User: How can a small binder cover a protein surface where greasy and aromatic side chains sit among charged ones? My target is a NIPSNAP family protein from Verrucomicrobiota, and my design is a 73-residue minibinder.

Target: MIYHCIRYTIDPHKLGDFEAYARRWMEGGIIRRCGGKPLGYFLPKKGLGGADNIALALIGFENLTAYEAYREKLMSDLEARENLAHAEKSRCILVEDRSWFSHLGEEGK

Starting binder: GKLIVTEETMFRIVRKILKKVENGDLDGAEKDLETGKYLLKIFKEQSDNRVARDFFSFILEAIEKEIEAKRRQ

In silico complex, binder last:
């Protein structure tokens, strides 16, 4: 199992556009129906200090083959295409940093 | 005519490379990776889909690193 991590740097004046973008990924079931196993989107939490325009997404895949299949399905999924177009049009995402993680969980998790 | 490289063509070559890596055919995978890089160059010149261009660049690079890692085992 490998995890694809996307670290987003968000235009601080467009946090609402990003939240809508992230919500559409998570609430519509798009990621799961395309074959991803999302841990979720982690949004900036205002009022607690630290950076307030950084978000993370973590999505699990069995291997790179599963990830390729996911991206192929994602690029042909109507709701996914619309959500990607929303992000592109709003320019709410300034930087996307993508990396791969292994997961070390507690026993039984 | 010029060679037209579609998103479908790019997905096919990527799947082909990955299948060979899964089967342990690293020499075949590397040959197809060379083809994939050539096709990516053309695809980038022809496509106005930034998301697709970025993905195909990213995945071919990730596959190349996976092949290198497997050869070291």
């Amino acid at each position: 199992m490998i995890y694809h991590c996307i670290r987003y740097t968000i235009d601080p004046h467009k946090l609402g556009d990003f939240e809508a973008y992230a919500r559409r990924w998570m609430e519509g079931g798009i990621i799961r129906r395309c074959g991803g196993k999302p841990l979720g989107y982690f949004l900036p939490k205002k009022g607690l200090g630290g950076a307030d325009n950084i978000a993370l997404a973590l999505i699990g895949f069995e291997n790179l083959t599963a990830y390729e299949a996911y991206r192929e399905k994602l690029m042909s999924d109507l709701e996914a295409r619309e959500n990607l177009a929303h992000a592109e049009k709003s320019r709410c995402i300034l930087v996307e940093d993508r990396s791969w993680f292994s997961h070390l969980g507690e026993e039984g998790k | 005519g010029k060679l037209i490289v579609t998103e479908e063509t790019m997905f096919r070559i990527v799947r082909k490379i990955l299948k060979k890596v899964e089967n342990g055919d690293l020499d075949g995978a590397e040959k197809d990776l060379e083809t994939g890089k050539y096709l990516l160059k053309i695809f980038k010149e022809q496509s106005d889909n930034r998301v697709a261009r970025d993905f195909f660049s990213f995945i071919l690079e990730a596959i190349e690193k996976e092949i290198e890692a497997k050869r070291r085992q």

Model: It has to bury nonpolar surface without stranding charges away from water or a partner. All structures and binding effects here are computed predictions, not measurements.

From binder helix 1, F11 rests on target E72 and M75, R15 forms a salt bridge with E72, L18 lies against L64 and E68, and E22 hydrogen-bonds to T65. From binder helix 3, F55, F58 and I59 gather around target Y67, A62 and E66 meet L64, and R50 pairs with E88. Each mutant is compared with the working design, the best so far.

User: How would the binder fare carrying L18S and F55K?

Model: Far worse than the start, by prediction. Binder L18 covers target L64 and E68, and F55 covers Y67, E68, R71 and M75; the mutant has no reliable placement. Losing nonpolar surface probably hurts, but neither swap can be blamed alone.

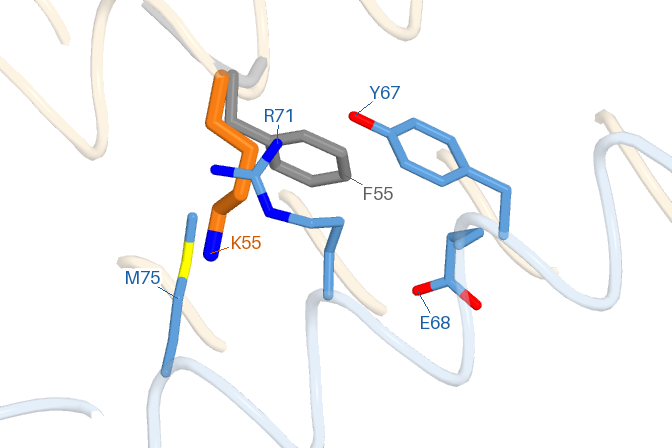
F55K laid onto the earlier pose, with the old side chain gray, the new one orange, and target Y67, E68, R71 and M75 blue. The close-ups each come from a single predicted structure, whose polar contacts are dashed; only those that persist from model to model count as bonds in the text.

User: Is F58Y a gain, a loss or neutral?

Model: A predicted gain. The binder's ring keeps its contacts with target H4, Y67 and R98, while packing against W100 gives way to a hydrogen bond. Tyrosine's hydroxyl seems to suit this spot over the target's strands. F58Y joins the working design.

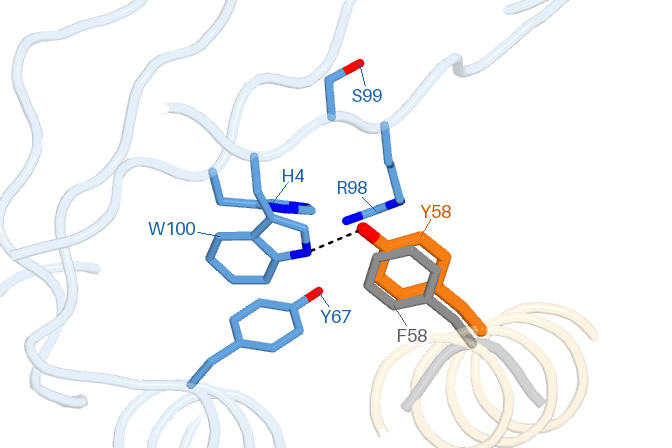
F58Y with target H4, Y67, R98 and W100.

User: Does R15E make it a weaker binder?

Model: Yes, it is predicted to be much weaker. Binder R15 lies along target E68 and pairs with E72, whereas the mutant cannot be placed with confidence. An acid facing two glutamates likely turns attraction into repulsion.

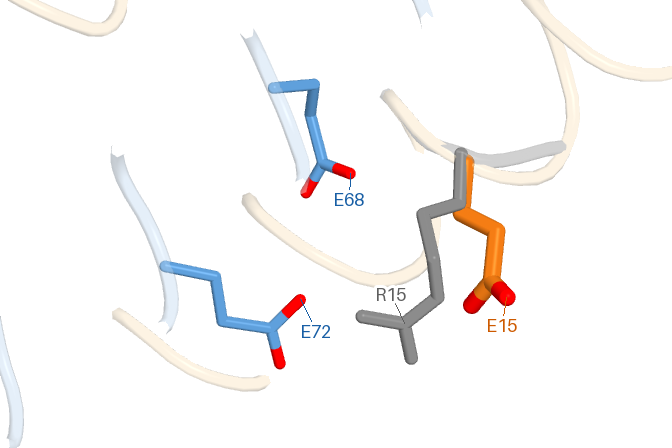
R15E laid onto the earlier pose, with target E68 and E72.

User: What is the verdict on F55Y?

Model: Very favourable; predicted binding rises sharply. In the working design, F55 touches target Y67, E68 and R71; tyrosine keeps Y67 and R71 and trades E68 for M75. A ring with a polar tip may suit these mixed surroundings, though that small shift hardly explains so large a gain. The swap is kept.

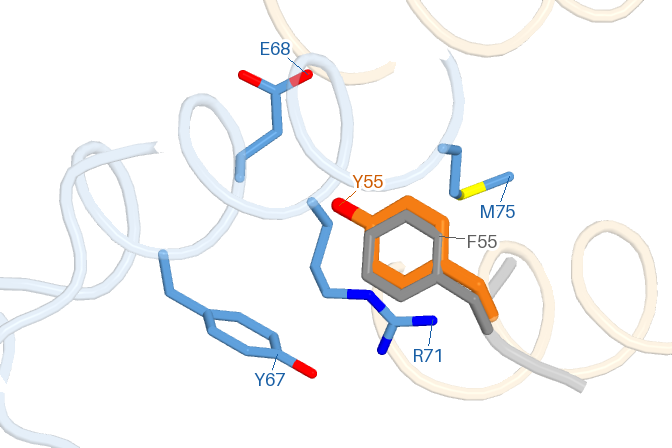
F55Y with target Y67, E68, R71 and M75.

User: How would R50Y fare against this working design?

Model: Likely far worse. Binder R50 forms a salt bridge with target E88, which tyrosine only grazes. A neutral ring apparently cannot replace the charge pair.

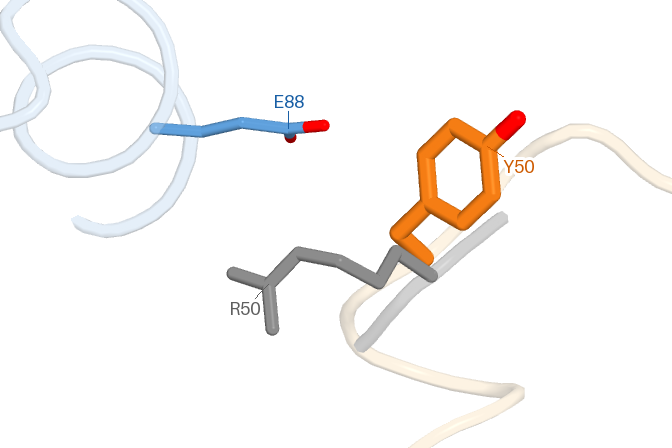
R50Y with target E88.

User: How would you label R50K with A52K: gain, loss or neutral?

Model: A large predicted loss. Binder K50 loses the bridge to target E88, while K52 settles against M75, which alanine only brushes. Lysine may lack arginine's reach and forked hydrogen bonding, but a charge beside methionine could also cost, and the effects cannot be separated.

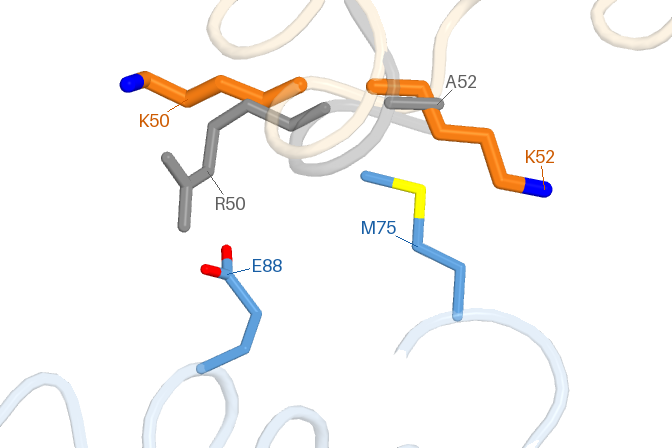
R50K and A52K with target M75 and E88.

User: Does E66R weaken binding?

Model: Yes, modelled binding is weaker. Binder E66 by now only skims target L64, and arginine finds no lasting contact. So faint a contact leaves the drop unexplained.

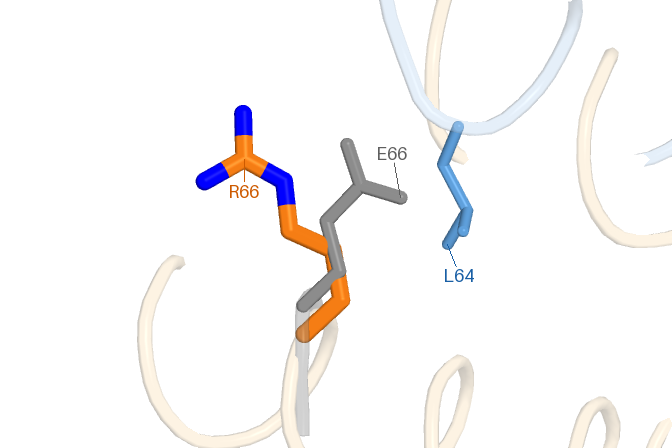
E66R with target L64.

User: And your verdict on E66Y?

Model: Unfavourable; expected binding goes down. Tyrosine also finds no stable partner, and elsewhere binder Y58 loses contact with target Y67, as does binder A62 with L64. With both replacements, the glutamate may be missed for some indirect role.

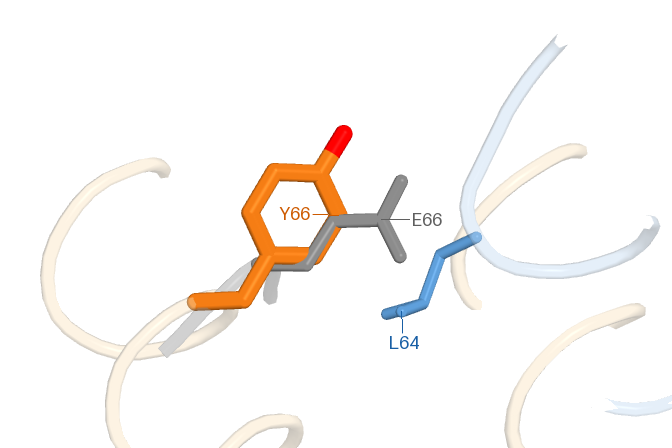
E66Y with target L64.

User: Were the binder to carry I63R, how would it do?

Model: Much worse, the prediction says. I63, on binder helix 3, scarcely reaches target L64, yet the mutant has no dependable bound arrangement. Arginine might disturb the binder's own packing or bring charge too near that leucine; the contacts do not settle it.

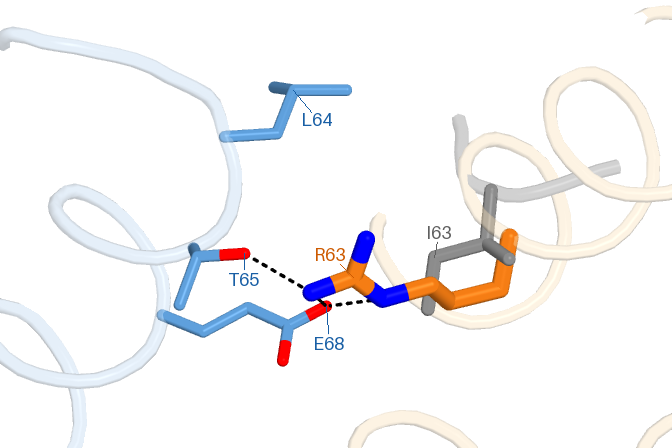
I63R with target L64, T65 and E68.

User: Gain, loss or neutral for E22L?

Model: A computed loss. Binder E22 touches target T65 and hydrogen-bonds to it, while leucine holds no contact. Its side chain cannot accept a hydrogen bond, which is the probable cost.

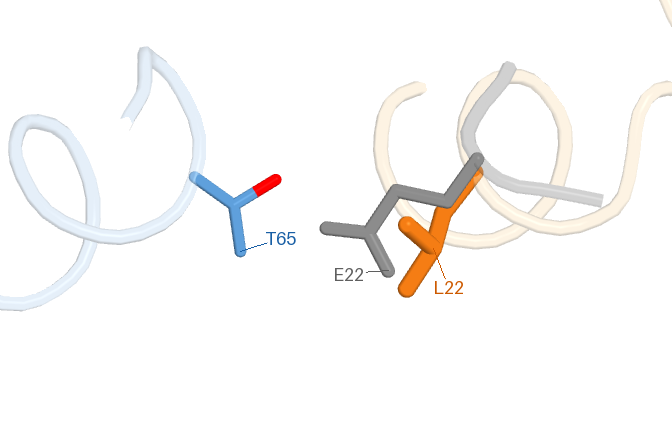
E22L with target T65.

User: Do E22D and A62L together make a weaker binder?

Model: No, a stronger one is predicted. The shorter D22 keeps the hydrogen bond to target T65. On binder helix 3, L62 touches target L64, as alanine does, and also reaches W100, although binder Y58 loses contact with H4. Leucine plausibly fills spare nonpolar space, but neither swap is tested alone. Both enter the working design.

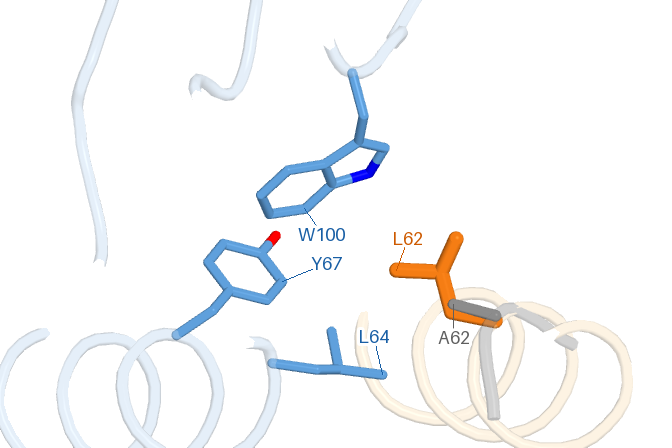
A62L with target L64, Y67 and W100.

User: What verdict does Y55M get?

Model: Strongly unfavourable; predicted binding falls steeply. Binder Y55 now sits against target R71 and M75, and with methionine no convincing complex emerges. Being nonpolar seems insufficient without a broad, rigid ring.

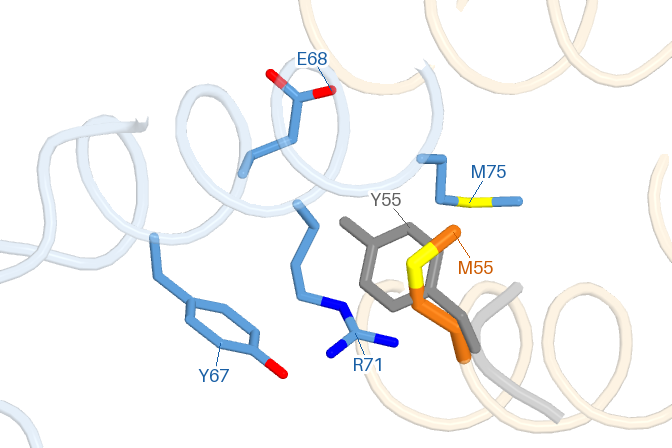
Y55M with target Y67, E68, R71 and M75.

User: How would D54N compare?

Model: Likely on par with the working design. Neither residue at this position on binder helix 3 consistently touches the target, which probably explains why removing the charge matters little. D54 stays.

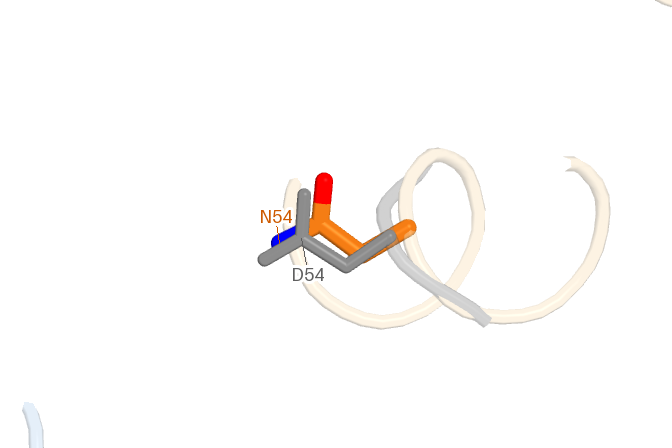
D54N, with no target residue near enough to draw.

User: Which label fits Y55N: gain, loss or neutral?

Model: Loss, and a large one by prediction. The binder gives up the ring lying on target R71 and M75, and its placement becomes uncertain. Asparagine offers polarity but presumably too little surface.

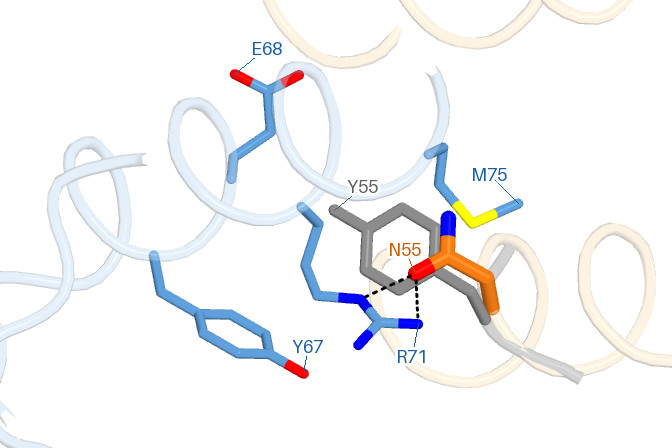
Y55N with target Y67, E68, R71 and M75.

User: Is the binder weaker with D22H?

Model: Yes, it is expected to be weaker. Histidine loses the hydrogen bond to target T65. Binder L18 and I59 also come off target L64, although R50 gains packing against E88. An acid here may help keep the helices seated.

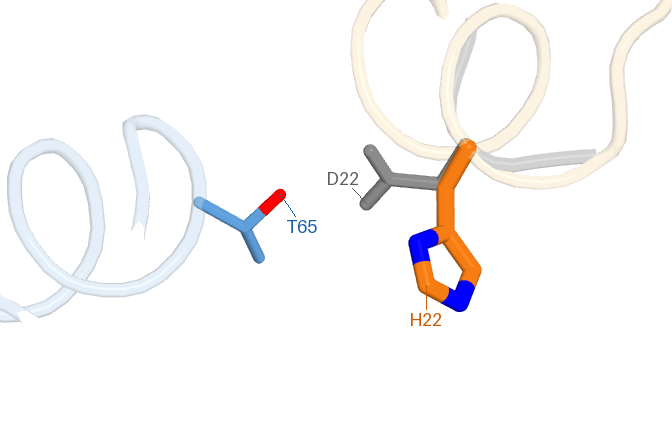
D22H with target T65.

User: What verdict would you give R50Y in the current working design?

Model: Unfavourable; computed binding goes down, though less steeply than with this swap earlier. Binder Y50 has no persistent contact to replace the salt bridge with target E88, again suggesting that the charge pair matters.

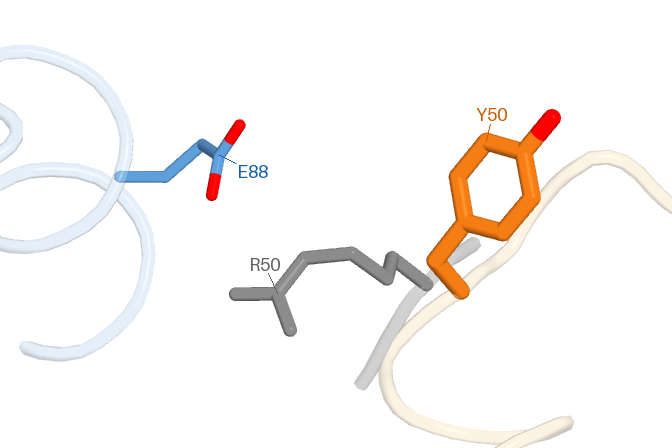
R50Y with target E88.

User: Which design comes out best overall?

Model: The one carrying E22D, F55Y, F58Y and A62L. It is predicted to bind far better than the start, with a confidently modelled interface.

Final binder: GKLIVTEETMFRIVRKILKKVDNGDLDGAEKDLETGKYLLKIFKEQSDNRVARDYFSYILELIEKEIEAKRRQ

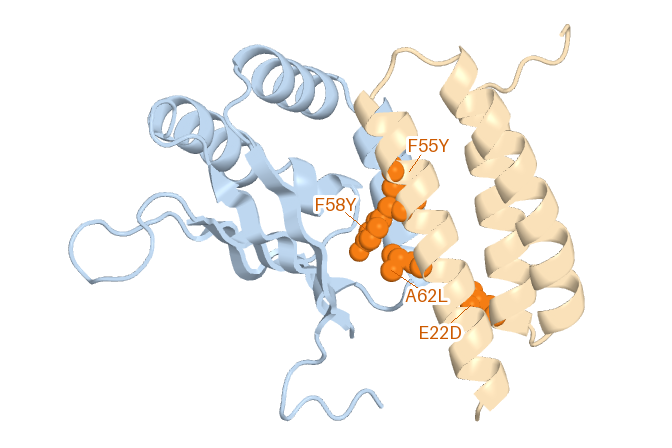
The final complex, with the target pale blue, the binder pale orange and side chains that differ from the start as orange spheres.

User: So what does this target want from a binder?

Model: The predictions favour two tyrosines on binder helix 3: Y55 against target R71 and M75, and Y58 against Y67 and R98 with a hydrogen bond to W100. Nonpolar binder residues surround them. L18, I59 and L62 cover target L64, F11 meets M75, V14 meets E68 and V51 meets L84, though their individual contributions are not isolated.

They also favour three polar links: binder R15 to target E72, binder R50 to target E88, and an acid at binder position 22 to target T65. They disfavour removing the ring at 55, reversing the charge at 15, putting tyrosine at 50, or placing leucine or histidine at 22. Binder I63 and E66 also look worth keeping, even though they touch the target so little.